Client: The target is a type II toxin-antitoxin system death-on-curing family toxin from Enterobacterales: MNWIDADQLIHIHDRLLQYGKGVPGMPDPDRASAICSRILNRHYYEGVNDIFELAATYLVAVARGHIFNDANKRTALMTTIIFLGNNSILLQYEGFDLEELTVGAATGEYPPERVADMLRKLAGRDE

The starting nanobody, numbered sequentially along its chain: QVQLVESGGGLVQPGRSLRLSCAASGYTVEDYLMAWYRQAPGKQRELVASIFGDFPPNYADSVKGRFTISRDNGKNTVYLQMNSLKPEDTAVYYCNVQFGDYWGQGTQVTVSS

Modelled complex:
């Protein structure tokens, strides 16, 4: 399984900030590492093997985590897409409101299980 | 002002190759998630390939191993190299900036004997 580490997460954010303009930087530099470690702990110690549950963990944790001064939701969404793509899963999201999904994840309206189900549907994997 | 201009489409025989180009102006392609979509007659538009920064490109299963997305930052241009073309690749191909509303006008690719 190909993970997104903290350096990659910060790199994704920095690229997106150039697109949308926002306040650069991180209030707590250790937060990115803590979030990436939380996803690894879910896999290795909590036995989570489902790629969509792990992807949902990235989306929720980064969107809610206040890692950056700005662009946390956009970074969460992009990180999730890149994580799935690094693991050979392409989301087909034409016509789907990805912003609404990300906001719902950030506010707690969509718990991680619901986020995983929605991602699974976008990948055509919703058995 | 943001513009995306696709080119390189045409009529080709099965097994041949085409290279599509998407020239962008008004922003830097390296900083965005750039994508190629296609829409066959009577079908929904589908994502074919995407590229972002230095991360590996992603591909739809139907084109893996045959299509390659790439970027030339000096020309501010994204490419789709399409090898081993099949009749089912027939579609209008669109360039897109993901999470933005900017689409090109599309370029027709027809694969037929």
């Amino acid at each position: 399984m190909n993970w997104i580490d903290a350096d990659q997460l910060i790199h994704i954010h920095d690229r997106l900030l150039q697109y949308g303009k926002g306040v650069p930087g991180m209030p707590d530099p250790d937060r990115a590492s803590a979030i990436c470690s939380r996803i690894l702990n879910r896999h290795y110690y909590e036995g989570v093997n489902d790629i969509f549950e792990l992807a949902a963990t990235y989306l929720v944790a980064v969107a809610r985590g206040h890692i950056f001064n700005d662009a946390n939701k956009r970074t969460a969404l992009m990180t999730t897409i890149i994580f799935l793509g690094n693991n050979s899963i392409l989301l087909q999201y034409e016509g789907f409101d990805l912003e609404e999904l990300t906001v719902g994840a950030a506010t707690g309206e969509y718990p991680p299980e619901r986020v995983a189900d929605m991602l699974r549907k976008l990948a055509g994997r919703d058995e | 002002q943001v513009q995306l201009v696709e080119s390189g489409g045409g009529l080709v025989q099965p097994g041949r190759s085409l290279r599509l180009s998407c020239a962008a102006s008004g922003y830097t392609v390296e900083d965005y998630l750039m994508a190629w979509y296609r829409q066959a007659p009577g079908k929904q538009r589908e994502l074919v390939a995407s590229i972002f920064g230095d991360f590996p490109p992603n591909y739809a299963d139907s084109v893996k191993g045959r299509f390659t997305i790439s970027r030339d930052n000096g020309k501010n241009t994204v490419y789709l190299q399409m090898n081993s073309l099949k009749p089912e690749d027939t579609a209008v191909y669109y360039c897109n900036v993901q999470f933005g509303d900017y689409w090109g006008q599309g370029t027709q690719v027809t694969v037929s004997s």

Consultant: Every structure and change in binding here is a prediction, not a measurement.

Client: In the first round, is it a gain, a loss or no change from the binder mutation F52I?

Consultant: A large predicted loss. F52, in CDR2, nestles among the target's helical residues I12, R15, L16, M78 and I82. With isoleucine, no reliable binding pose emerges, suggesting that hydrophobicity alone cannot replace the ring. The starting design remains the template, the best so far.

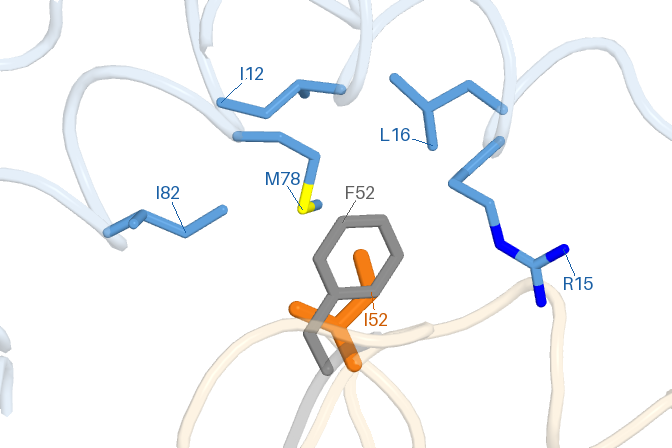
F52I, with the old side chain gray, the new one orange, and target residues I12, R15, L16, M78 and I82 blue. Dashes in these pictures mark polar contacts in a single prediction; the text follows the consensus of the predictions, so the two can differ.

Client: Evaluate the effect of F52M with F99E on affinity.

Consultant: Predicted affinity falls sharply, and the binder's placement becomes uncertain. Besides removing the F52 ring, this puts a charge where F99, in CDR3, meets the target's nonpolar L77, M78 and I81. Either mutation could be responsible.

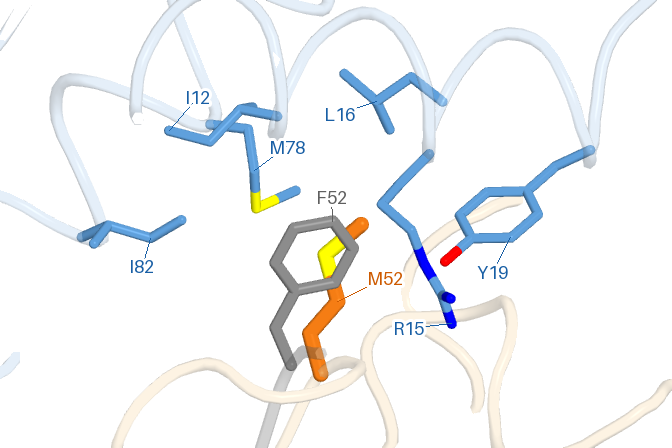
F52M beside target residues I12, R15, L16, Y19, M78 and I82.

Client: How would F52V change the interaction?

Consultant: It is expected to weaken it greatly, leaving no dependable pose. Valine is probably too short to span the target surface from I12 to I82 as phenylalanine does.

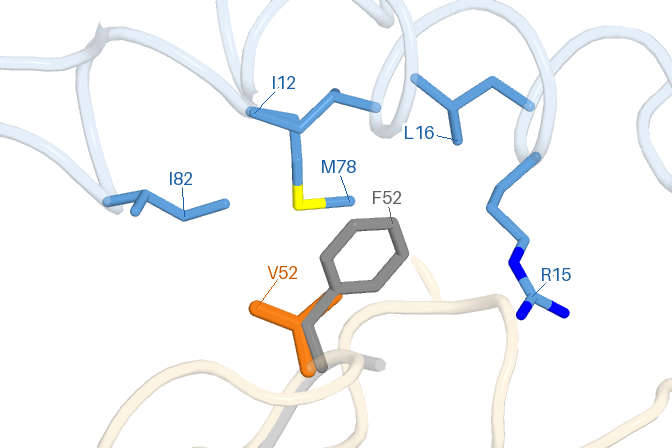
F52V beside target residues I12, R15, L16, M78 and I82.

Client: Gain, loss or no change from F52I with N58S?

Consultant: A large predicted loss, with no settled complex. N58, in CDR2, normally rests against the target's G85. Since F52I alone does similar damage, this says little about serine except that it offers no rescue.

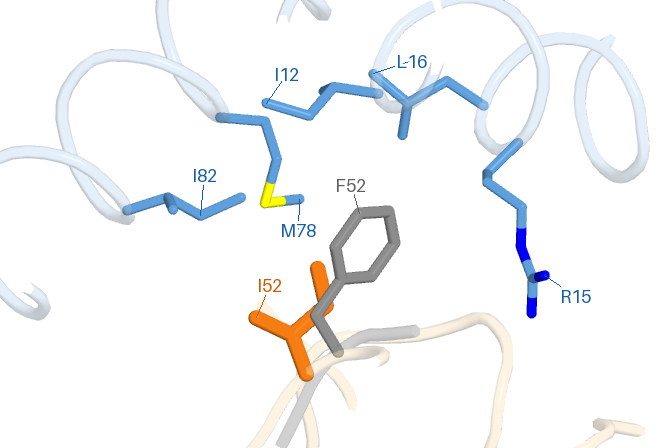
F52I with target residues I12, R15, L16, M78 and I82.

Client: Evaluate F55Y together with Y59N.

Consultant: Computed affinity drops steeply, and no trustworthy pose remains. In CDR2, F55 lies against the target's Q8, H11, I12 and I82, while Y59 grazes the target's L90. The added hydroxyl may be hard to bury, or losing Y59 may unsettle the loop.

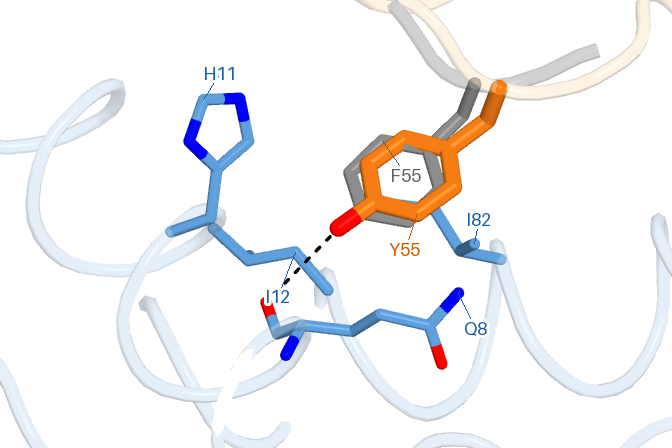
F55Y beside target residues Q8, H11, I12 and I82.

Client: How would E30Y with F52W change the interaction?

Consultant: The prediction is little change, so the template stays. Tryptophan keeps most of F52's partners, though not the target's L16, so another aromatic seems tolerable here. In CDR1, Y30 only brushes the target's R15, with which E30 forms a salt bridge. Elsewhere, binder D61 gains a salt bridge to target R125, while binder W103 leaves target E94.

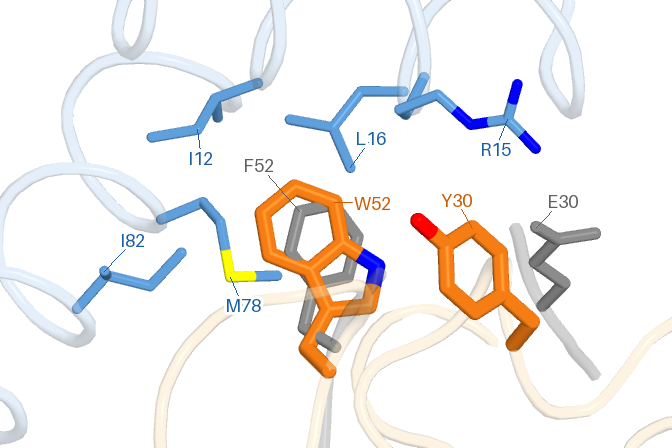
F52W and E30Y with target residues I12, R15, L16, M78 and I82.

Client: Gain, loss or no change from Y32L with L33F?

Consultant: A predicted gain. In CDR1, Y32 has no steady partner, whereas L32 leans on the target's Y19. F33 keeps L33's contact with target M78, reaches I82 and makes a backbone hydrogen bond to Y19. Binder V97 also meets that tyrosine, although E30 loses target R15 and F52 loses target M78. Fuller coverage of nonpolar surface plausibly outweighs those losses. Both mutations enter the template.

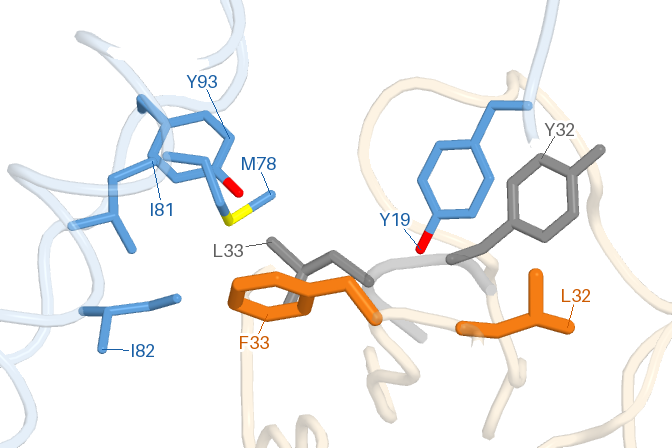
L33F and Y32L with target residues Y19, M78, I81, I82 and Y93.

Client: Evaluate the effect of F55W on this template.

Consultant: Predicted affinity decreases. Tryptophan retains the target's Q8, I12 and I82 and adds I4, but binder N58 loses its hold on target I89 and L90. The bulkier ring may displace the rest of CDR2.

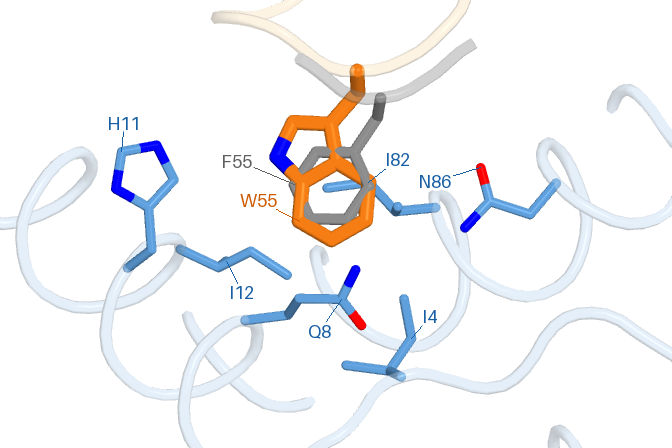
F55W beside target residues I4, Q8, H11, I12, I82 and N86.

Client: How would D31T change the interaction?

Consultant: It isn't expected to change it, and D31 stays. This CDR1 position trades a salt bridge with the target's R15 for close contact with R15 and Q18, so its charge appears replaceable.

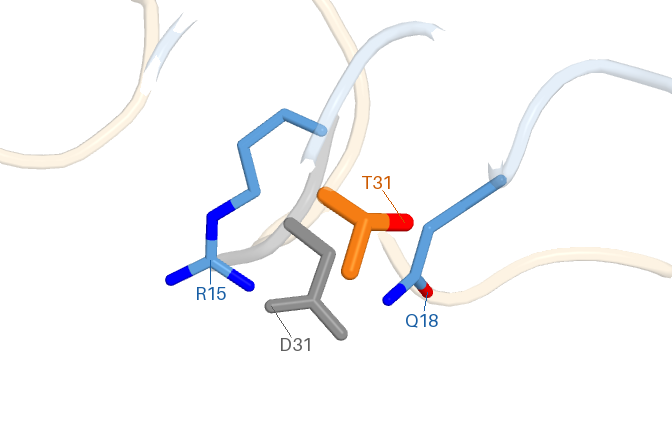
D31T beside target residues R15 and Q18.

Client: Gain, loss or no change from F55P with N58D?

Consultant: A large predicted loss, without a credible pose. Proline removes the aromatic ring covering the target's Q8, I12 and I82 and constrains the backbone. Aspartate brings a charge to where N58 touches target G85 and L90 and hydrogen-bonds to the I89 backbone. Either could hurt.

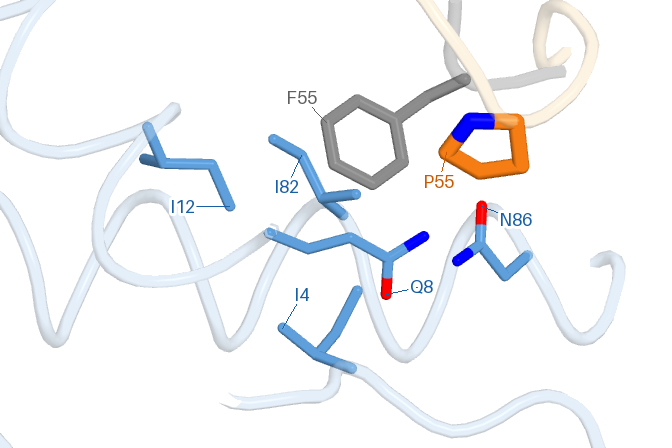
F55P laid onto the template's pose, with target residues I4, Q8, I12, I82 and N86.

Client: Evaluate the effect of N58A.

Consultant: Predicted affinity increases, and A58 joins the template. Alanine stays against the target's G85 but gives up L90 and the hydrogen bond to I89, while binder K64 approaches the similarly charged target R125. These contacts do not explain the gain.

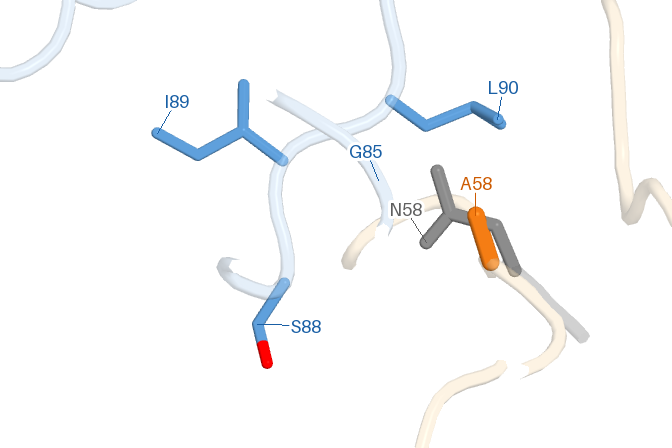
N58A beside target residues G85, S88, I89 and L90.

Client: How would L32S change the interaction?

Consultant: Modelled binding stays about the same, so L32 is kept. Serine swaps leucine's contact with the target's Y19 for a hydrogen bond to R15, which also gains a backbone hydrogen bond from binder D31. Binder Q98 and F99 lose their links to target Y93 and L77, respectively. The changes may simply cancel.

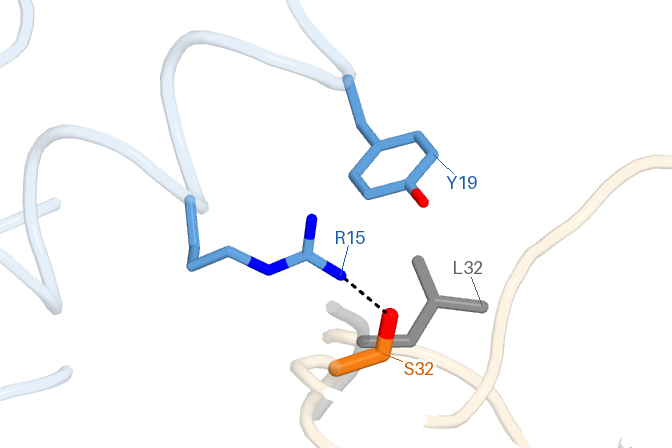
L32S beside target residues R15 and Y19.

Client: Gain, loss or no change from F52W with F55L?

Consultant: A large computed loss. In this template, F55 covers the target's I4, Q8, I12 and I82, but leucine reaches only I82. W52 lacks F52's contact with target H11, and binder D31 no longer presses against target R15. The missing ring at 55 is a likely cause, though this round does not isolate it.

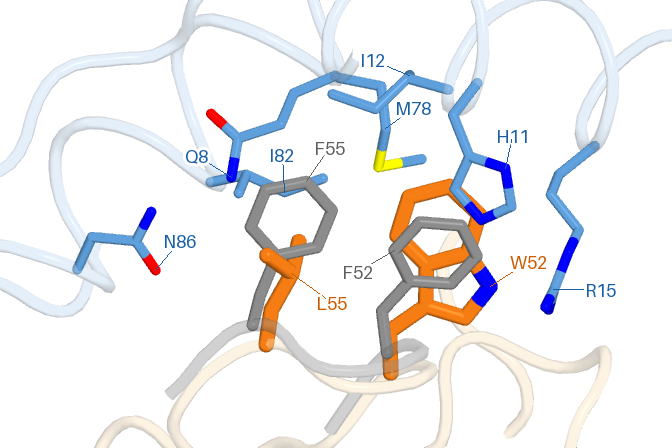
F52W and F55L with target residues Q8, H11, I12, R15, M78, I82 and N86.

Client: Evaluate F55V on its own.

Consultant: Predicted affinity decreases sharply. Valine likewise keeps only the target's I82. Farther away, binder Q44 and R45 lose polar bonds to target E94, as does Q98 to target Y93. A small side chain here seems to alter how the whole binder sits.

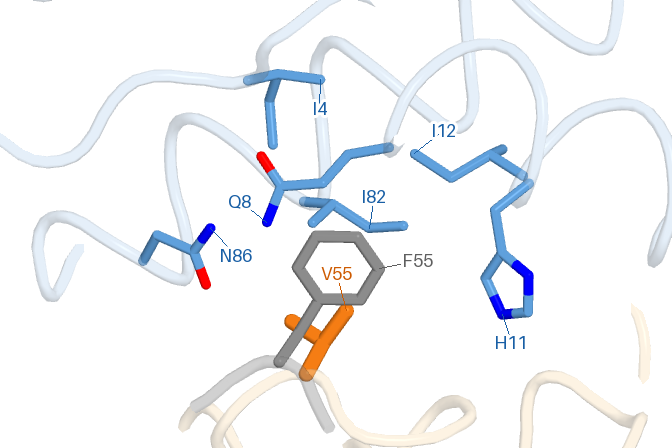
F55V beside target residues I4, Q8, H11, I12, I82 and N86.

Client: How would G53S with P56R change the interaction?

Consultant: It is predicted to strengthen it, and both CDR2 mutations are carried forward. G53 has no lasting contact, whereas serine hydrogen-bonds to the target's H11. R56 keeps proline's contact with target N86 and adds hydrogen bonds to it involving the backbones. Binder D31, F52 and F99 also pick up target Y19, M78 and L16, respectively. Polar bonds around the hydrophobic patch probably help, but neither mutation can take sole credit.

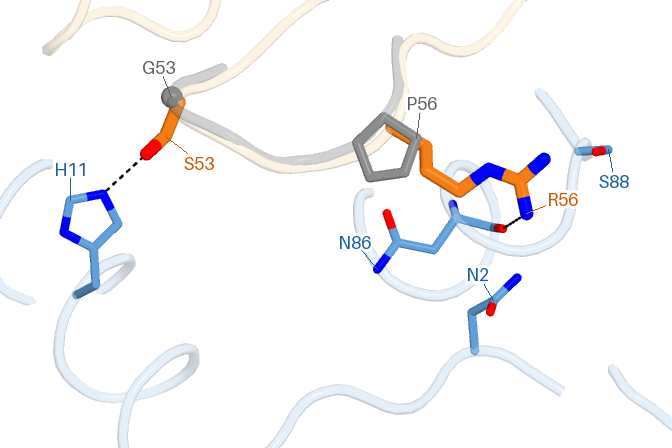
P56R and G53S with target residues N2, H11, N86 and S88.

Client: Gain, loss or no change from M34I with G100T?

Consultant: A predicted gain, so both enter the template. Neither position, in CDR1 and CDR3 respectively, steadily touches the target before or after. However, binder F99 trades target L16 for Y93 and L98, and A58 reaches target L90. The effect is presumably indirect, perhaps through loop shape.

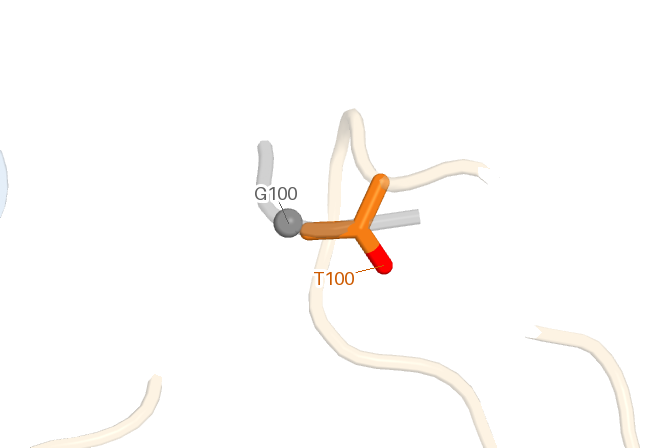
G100T, with no target residue close enough to be drawn.

Client: Evaluate the effect of F52D.

Consultant: Computed affinity falls steeply. Aspartate forms a salt bridge with the target's R15 but abandons H11, I12 and I82. Binder D31 and L32 gain backbone hydrogen bonds to that arginine, though D31 sits less snugly against it, and D54 replaces S53 in bonding to target H11. These polar links apparently cannot repay the loss of a buried ring.

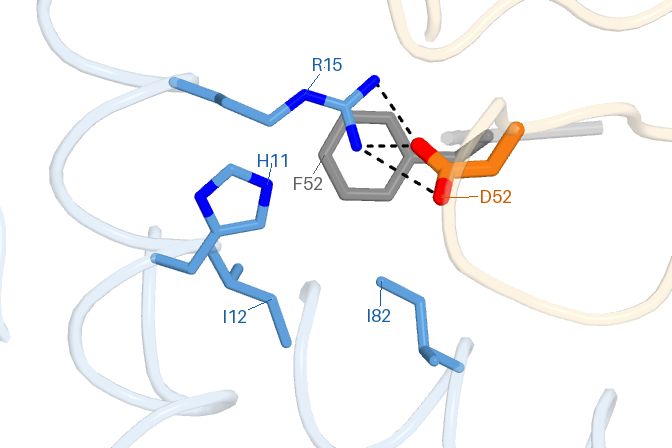
F52D beside target residues H11, I12, R15 and I82.

Client: How would S50K with F52W change the interaction?

Consultant: It is expected to weaken it greatly. In CDR2, S50 just skims the target's L90, while lysine lies against I81 and L90. W52 exchanges target H11 for M78. Burying a charge on nonpolar surface is a plausible cause, but tryptophan may also fit this template less well than the starting design.

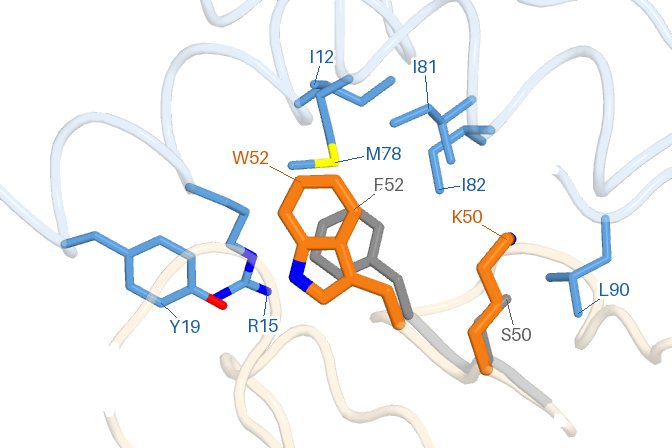
F52W and S50K with target residues I12, R15, Y19, M78, I81, I82 and L90.

Client: Which design comes out best overall?

Consultant: The one carrying Y32L, L33F, M34I, G53S, P56R, N58A and G100T, predicted to bind far better than the start, with a confidently modelled interface: QVQLVESGGGLVQPGRSLRLSCAASGYTVEDLFIAWYRQAPGKQRELVASIFSDFRPAYADSVKGRFTISRDNGKNTVYLQMNSLKPEDTAVYYCNVQFTDYWGQGTQVTVSS

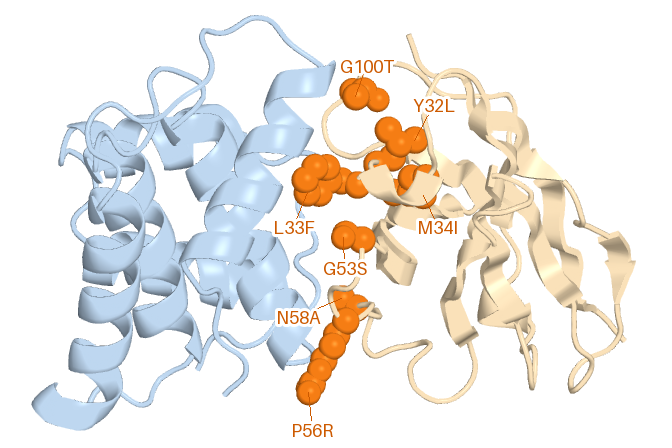
The final complex, with the target pale blue, the binder pale orange and side chains that differ from the start as orange spheres.

Client: What does this target want from a binder?

Consultant: The predictions favor aromatic rings over its hydrophobic helices. Binder F33, F52 and F55 gather around target I12 and I82, while F99 covers target L77, M78, I81, Y93 and L98. The evidence is firmest for phenylalanine at 52 and 55, since 33 and 99 change only alongside other positions.

Around that core, they favor hydrogen bonding from binder S53 and R56 to target H11 and N86, a small alanine at 58 against target G85, and the I34 and T100 pair behind the interface. The framework takes part too, with L47 on target L90 and Y93, and R45 paired with target E94. Binder positions 31 and 32 tolerate small polar replacements.

They disfavor aliphatic or charged residues at binder position 52, and either shrinking or enlarging the ring at 55. Charges facing nonpolar surface at 50 or 99 also look best avoided, though that rests on paired mutations.